Mutating a nanobody against a Paenibacillus cofactor biosynthesis protein

The nanobody covered a surface made of a strand, two helical regions and a loop on its target, a dinitrogenase iron-molybdenum cofactor biosynthesis domain-containing protein from Paenibacillus. Each effect described here reflects how a model rated the interface, so structures and outcomes alike were computed, not measured.

Target sequence: MKVAVGSSDGFNVNQHFGRSDRFLIYEVDDEGFYSQTGIREIGNPASSQGHEQSRLEAVAEALADCSYVLVSQIGHGATAVLHNVGITALAVEAPIEKALNRLISFLHSGRGAILQ

Starting nanobody: QVQLVETGGGLVQTGGSLRLSCKASGRTFRIILMGWFRQAPGKERDFVAKIDLVFGSTTYADSVKGRFTISRDNASNMVYLLMNNLKPEDTAVYYCAAANFASNGEIREEDVDYWGQGTQVTVSS

Computed backbone of the complex, before any changes:
Amino acid sequence: MKVAVGSSDGFNVNQHFGRSDRFLIYEVDDEGFYSQTGIREIGNPASSQGHEQSRLEAVAEALADCSYVLVSQIGHGATAVLHNVGITALAVEAPIEKALNRLISFLHSGRGAILQ
Amino acid sequence: QVQLVETGGGLVQTGGSLRLSCKASGRTFRIILMGWFRQAPGKERDFVAKIDLVFGSTTYADSVKGRFTISRDNASNMVYLLMNNLKPEDTAVYYCAAANFASNGEIREEDVDYWGQGTQVTVSS
């Protein structure tokens, strides 16, 4: 599965969803090992003035292959839109490694998908 | 699909304490957040507290901060609300709530995916 991470420094989950123009992409295998496999950039919002909905749809499309998005802050409107397209957004401020390990542990406990 | 069952409500005097419990059962694997709302007679259902089931982060309504504590036991699919220093204005039906997503801050009623049937808490003066 893929996890998108809002990070400005490559080490911490520290970006607000509404201000993120790029996301680090992590792949997590069936055994719970993870690695960064890329960066996903959101296009320039030149035509997005006053159009938070169309910007949010662009982000959702750019992250459509991700199961989770980790950011430091996200509003309930954005979270609901992502949920409707199968992306679970979670708010956390922590080192990326700690946040990913906690997410993987939660999924391993059977609270999330057990196998992909 | 998902059932939420609250227990622990009752009658208590001002300054007293109660602990509410909520058990989630059924297809619970997508639940990311659990929390509590309350509804006093003639009022809308108001947010009380929530807990993120992945990271354990909590949020409280200002009216209960410092008096109420939400906690979780993921292994048993239980969430608890410890209510201390209860006041007459805390009198309400308390509803367990669960959602398939989480955000910062309070949850709105329309963002809740599953509701319990409620348990009455009455605080006498």

Numbering is sequential along each chain, not by an antibody scheme. At the start, the nanobody's CDR2 lay on a largely hydrophobic patch formed by target L90, V92, A99, L103 and F106, while CDR3 reached target Q73, I74 and the helix bearing H76, T79 and H83. Mutations were always in the nanobody, and each candidate was compared with the baseline, the best design so far.

1. R30N with F55N scored far below the baseline. In CDR1, R30 had only grazed target R111, but F55 in CDR2 had packed against target L90, V92, A99 and R102. The candidate could not be placed reliably. A small polar amide plausibly made a poor substitute for a ring on that patch.

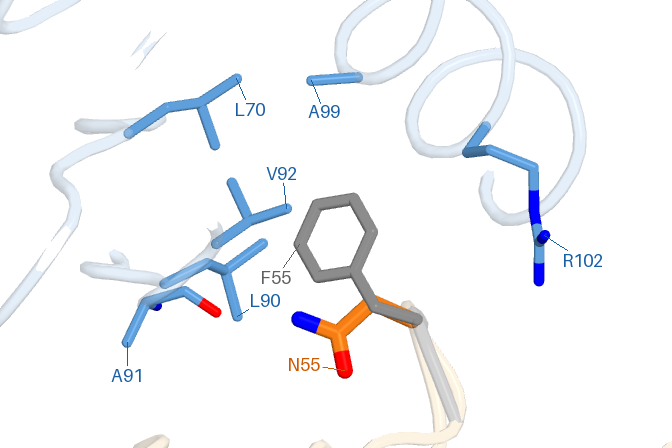
F55N laid onto the earlier design's pose near target L90, V92, A99 and R102, with the old side chain gray, the new one orange and target residues blue. Only one of the repeated predictions is pictured each time, with dashes for its possible hydrogen bonds; the text counts only contacts that most of the models share.

2. L53Y with D111G was predicted to be harmful. L53 in CDR2 had brushed target F106 and R111, and D111 in CDR3 had rested on target H76. Glycine left no side chain for that contact, though the model settled on no arrangement that could show which mutation mattered.

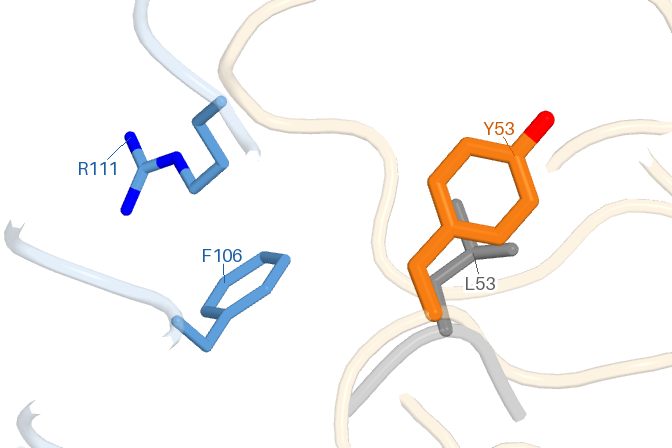
L53Y beside target F106 and R111.

3. I32V with V54F was computed to be strongly unfavorable. I32 in CDR1 had leaned on target F106, and V54 in CDR2 had nestled against target L90, L103 and F106. The new complex was too uncertain to read, but phenylalanine may have been too bulky for valine's place.

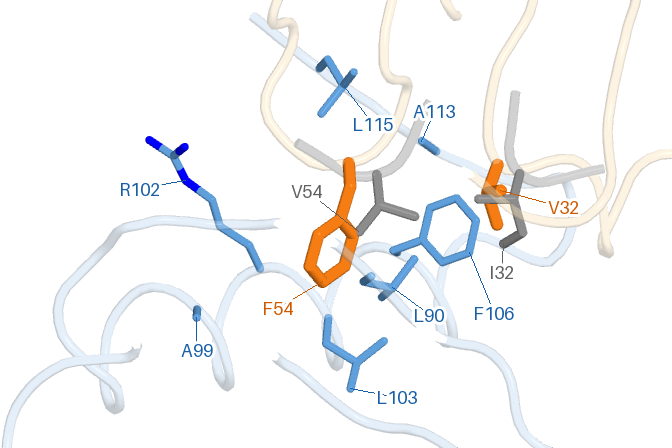
V54F and I32V near target L90, L103 and F106.

4. L53M with N104R scored below the baseline. L53 made only light contact, whereas N104 in CDR3 had packed on target Q73 and hydrogen-bonded to the backbone of target I74. No dependable structure emerged. A long, charged arginine may have fitted that loop less well than a short amide.

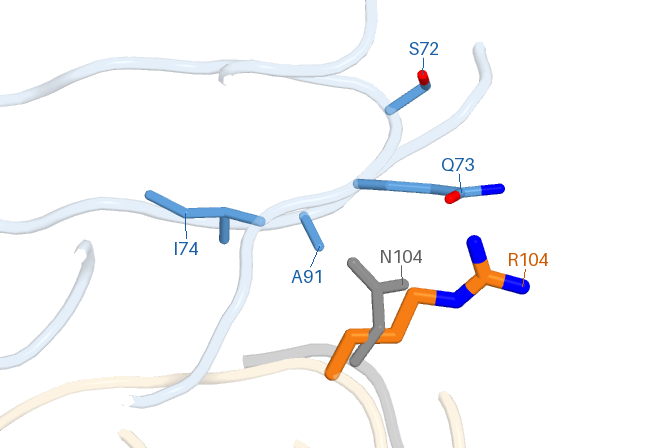
N104R beside target S72, Q73, I74 and A91.

5. F55L with F101Y was predicted to be harmful. Leucine kept position 55 hydrophobic but gave up the flat ring, while tyrosine added a hydroxyl where F101 in CDR3 had met target T79, A80 and H83. Both changes were conservative, yet the candidate's placement became uncertain.

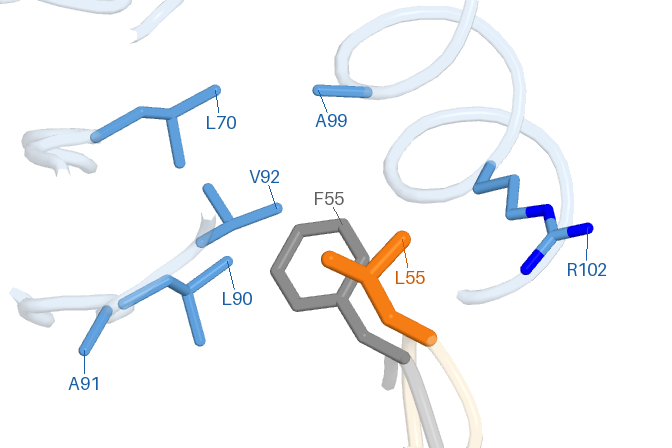
F55L near target L90, V92, A99 and R102.

6. D52M with V54F fell far below the baseline. D52 in CDR2 had just reached target L90 and A91, and the new contacts could not be trusted. This second large loss involving V54F strengthened the suspicion of crowding at position 54.

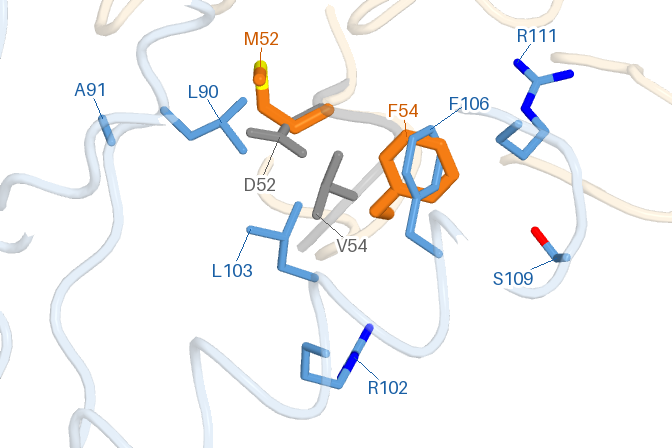
V54F and D52M laid onto the earlier design's pose near target L90, A91, L103 and F106.

7. V54A with R108W was computed to be unfavorable. Alanine offered less to the hydrophobic patch, and tryptophan replaced a CDR3 arginine that had both packed on and hydrogen-bonded to target H76. Either could have been responsible, and the model gave no clear picture of the complex.

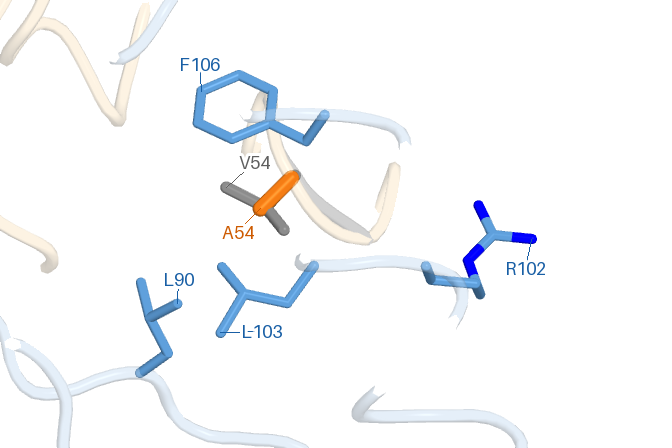
V54A beside target L90, L103 and F106.

8. F101S with E106P scored above the baseline. Serine gave up the ring's packing on the target helix and only skimmed T79. In CDR3, P106 lightly met target H76, where glutamate had made no lasting contact. Elsewhere, I32 gained packing on target L90, L53 on target F106, and N104 a hydrogen bond to the backbone of target S72. A smaller side chain and a stiffer loop perhaps let the nanobody settle differently. Both mutations were carried forward.

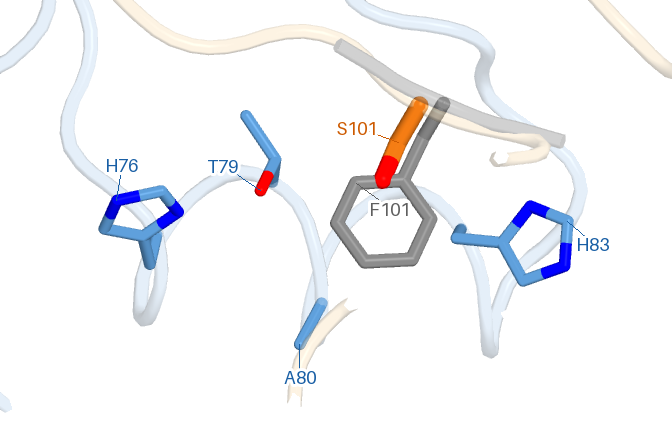
F101S near target H76, T79, A80 and H83.

9. F55I with S101L was predicted to be very harmful. Isoleucine replaced the ring on target L90, V92, A99 and R102, and leucine restored bulk near target T79. The candidate had no convincing placement, in keeping with the earlier replacements of F55.

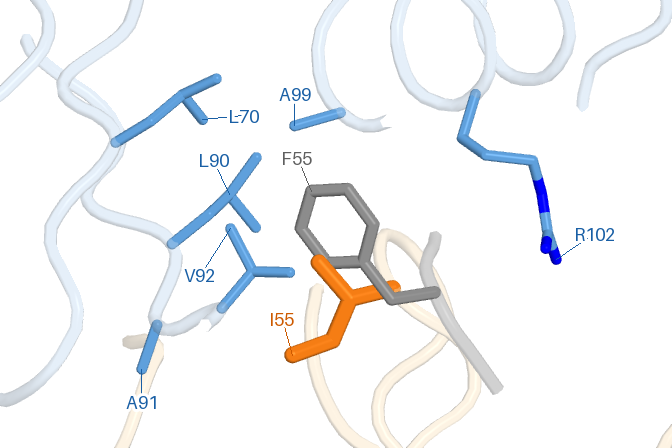
F55I laid onto the earlier design's pose near target L90, V92, A99 and R102.

10. F29I with S103R scored below the baseline. In CDR1, F29 had packed on target I114, but isoleucine only grazed target F106 and R111. In CDR3, S103 had fitted against target I74, G75 and H76 and hydrogen-bonded to H76, whereas arginine kept only the H76 packing. N104 also lost its backbone-to-backbone bond with target I74, suggesting that the larger residue disturbed the meeting of the two loops.

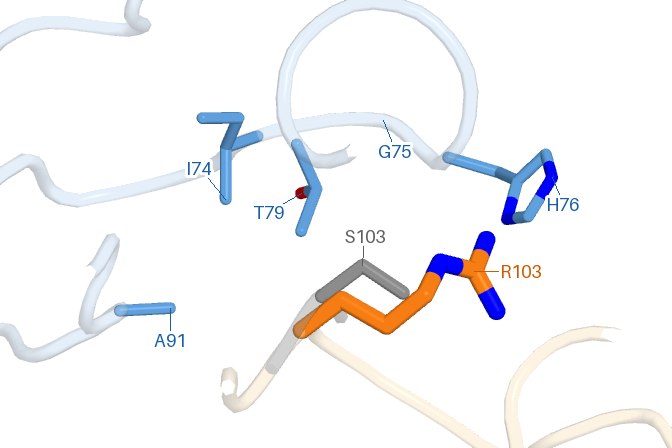
S103R beside target I74, G75 and H76.

11. I32V with S57I was computed to be favorable. Valine kept isoleucine's packing on target T88 and L90 and added F106. In CDR2, I57 reached target V92, extending the hydrophobic cover where serine had made no stable contact. S101 now packed on target T79, and the nanobody's A102 formed a backbone hydrogen bond with target A91. Both mutations joined the baseline, which hinted that V54F had been the problem in candidate 3.

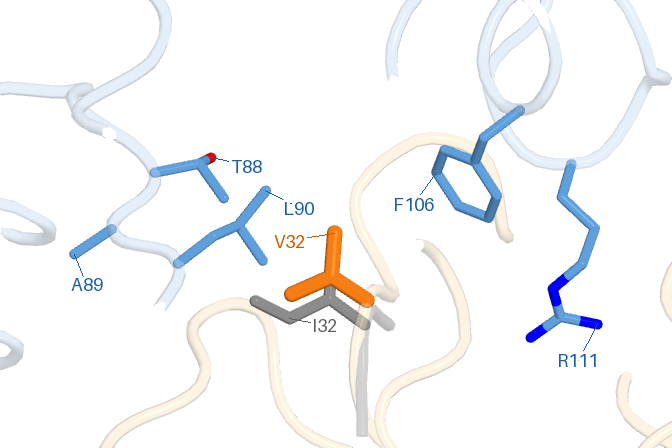
I32V near target T88, L90 and F106.

12. V32H, D52L and N104I together scored far below the baseline. H32 kept valine's contacts and added packing and a hydrogen bond with target Y68, while L52 remained marginal. I104 packed on target A91 but lost asparagine's hydrogen bonds to the backbone of target S72 and I74. R108 also left target H76, and F55 lost a backbone bond to target R102. These losses may have outweighed the added contacts.

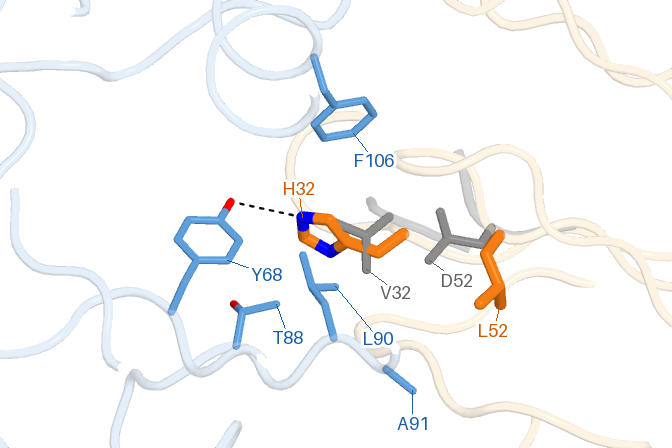
V32H and D52L near target Y68, T88, L90, A91 and F106.

13. N100K with G105L, both in CDR3, was predicted to be helpful. Lysine packed on target H83 as asparagine had. Leucine covered target G75 and H76, where glycine had made no lasting contact, a plausible source of the gain. S101 moved from target T79 to A89, packing there and hydrogen-bonding to its backbone. N104 gained packing on target A91 but lost its S72 bond, and F55 lost its bond to target R102. Both mutations were kept.

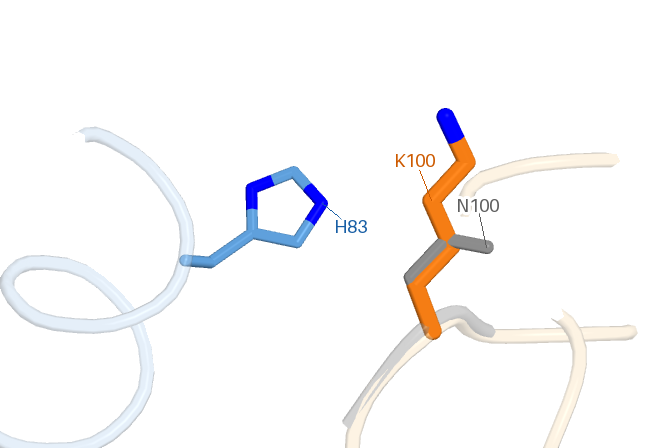
N100K beside target H83.

14. F29S, R108L and D111E together scored above the baseline. Serine gave up most of the ring's contact with target R111. Leucine packed on target H76 as arginine had, and the longer glutamate kept aspartate's hydrogen bond to H76 while adding packing. The nanobody's D113 gained contact with target H83, although P106 lost a backbone bond to H76. Closer enclosure of the histidines may explain the result, and all three mutations were retained.

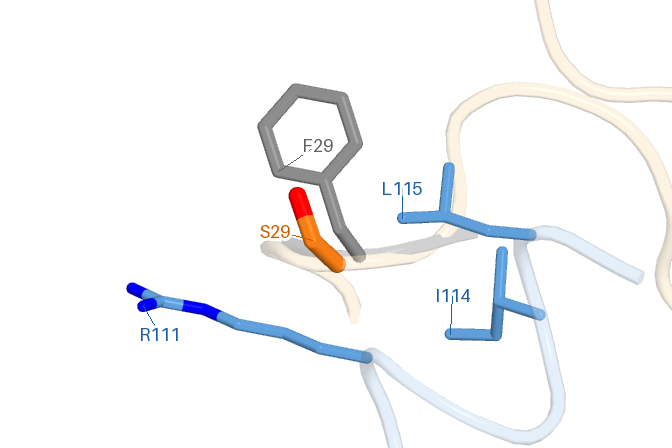
F29S near target R111, I114 and L115.

15. T28S, D52W and F55L were computed to be highly unfavorable together. T28 in CDR1 had made no regular contact. Tryptophan added considerable bulk beside target L90 and A91, and leucine again removed the ring at 55. The resulting complex was too doubtful to separate these effects.

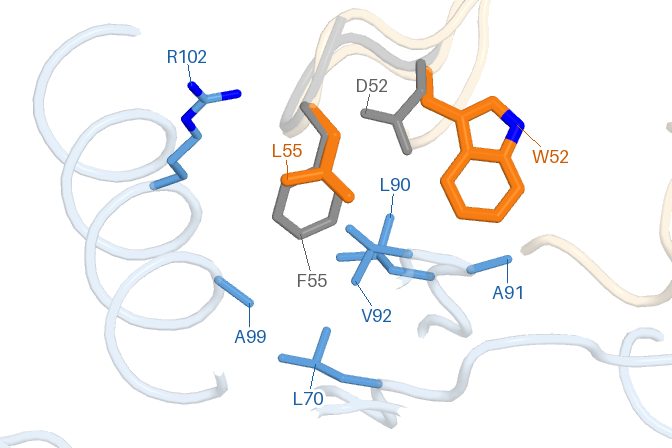
F55L and D52W laid onto the earlier design's pose near target L90, A91, V92 and R102.

16. D52E, F55I and S101T scored far below the baseline. Glutamate lengthened the acid near target L90, and threonine added a methyl where S101 met target A89. No reliable placement was found, and the loss of the F55 ring was again a likely contributor.

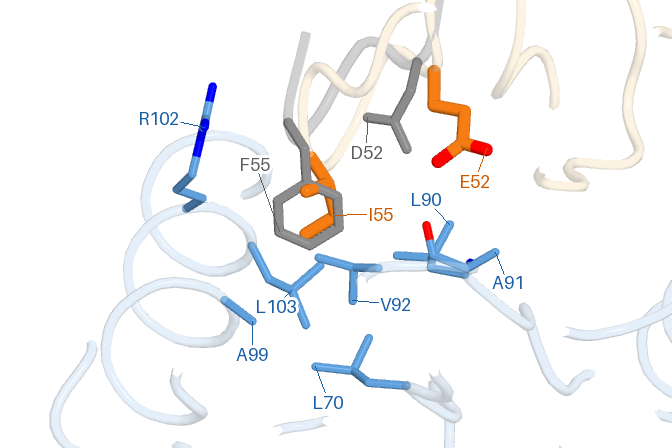
F55I and D52E near target L90, A91, V92, A99 and R102.

17. L53Y, N104K and E111L were predicted to be very harmful in combination. L53 had packed on target F106, N104 had bonded to the backbone of target I74, and E111 had bonded to target H76. The new contacts were uncertain, but leucine could not supply glutamate's hydrogen bond, and lysine was a long, charged stand-in for asparagine.

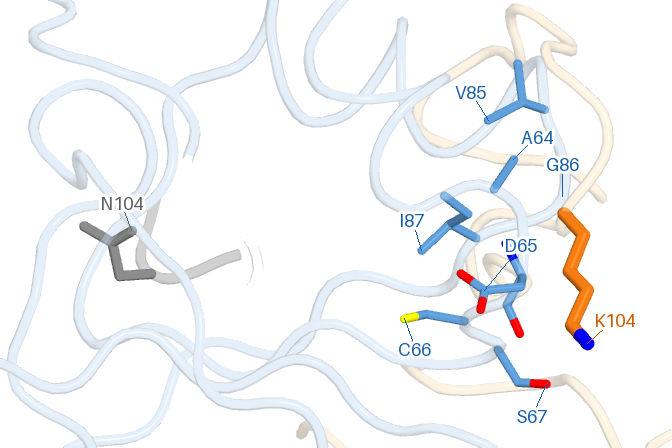
N104K laid onto the earlier design's pose, with target S67, V85, G86 and I87 among the residues drawn.

Candidate 14 was the best overall, scoring far above the start with a confidently predicted interface. It carried F29S, I32V, S57I, N100K, F101S, G105L, E106P, R108L and D111E.

Final nanobody: QVQLVETGGGLVQTGGSLRLSCKASGRTSRIVLMGWFRQAPGKERDFVAKIDLVFGITTYADSVKGRFTISRDNASNMVYLLMNNLKPEDTAVYYCAAAKSASNLPILEEEVDYWGQGTQVTVSS

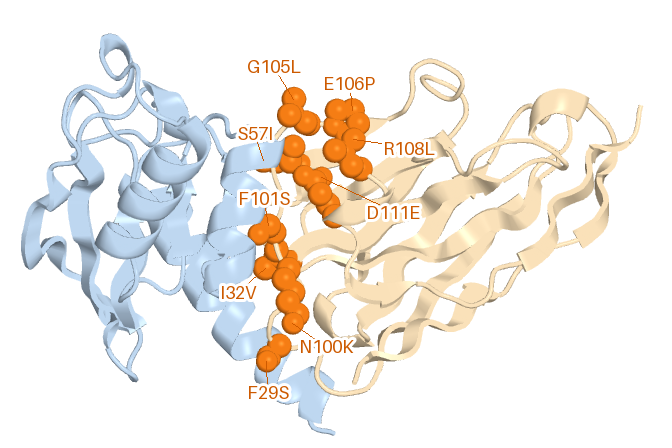
The final complex, with the target pale blue, the nanobody pale orange and side chains that differ from the start as orange spheres.

Because mutations always came in groups, preferences at single positions remain inferences. On the target patch of L90, V92, A99, L103 and F106, the predictions favor closely sized hydrophobic side chains: the nanobody's V32, L53, V54, I57 and especially aromatic F55. Along the target strand they favor hydrogen bonds, from R30 and the K100 backbone to T88, and from small S101 and A102 to the backbone of A89 and A91. At the target loop and adjoining helix, they favor a small S103, the short polar N104 against I74, leucines 105 and 108 around H76, and acidic E111 and D113 bonding to H76 and H83.

The changes to avoid, as far as these predictions go, are removing the ring at 55, enlarging or shrinking V54, and putting long or purely hydrophobic side chains at 104. Every candidate that replaced D52 or L53 also scored lower, so even a lightly contacting position was not necessarily free to change.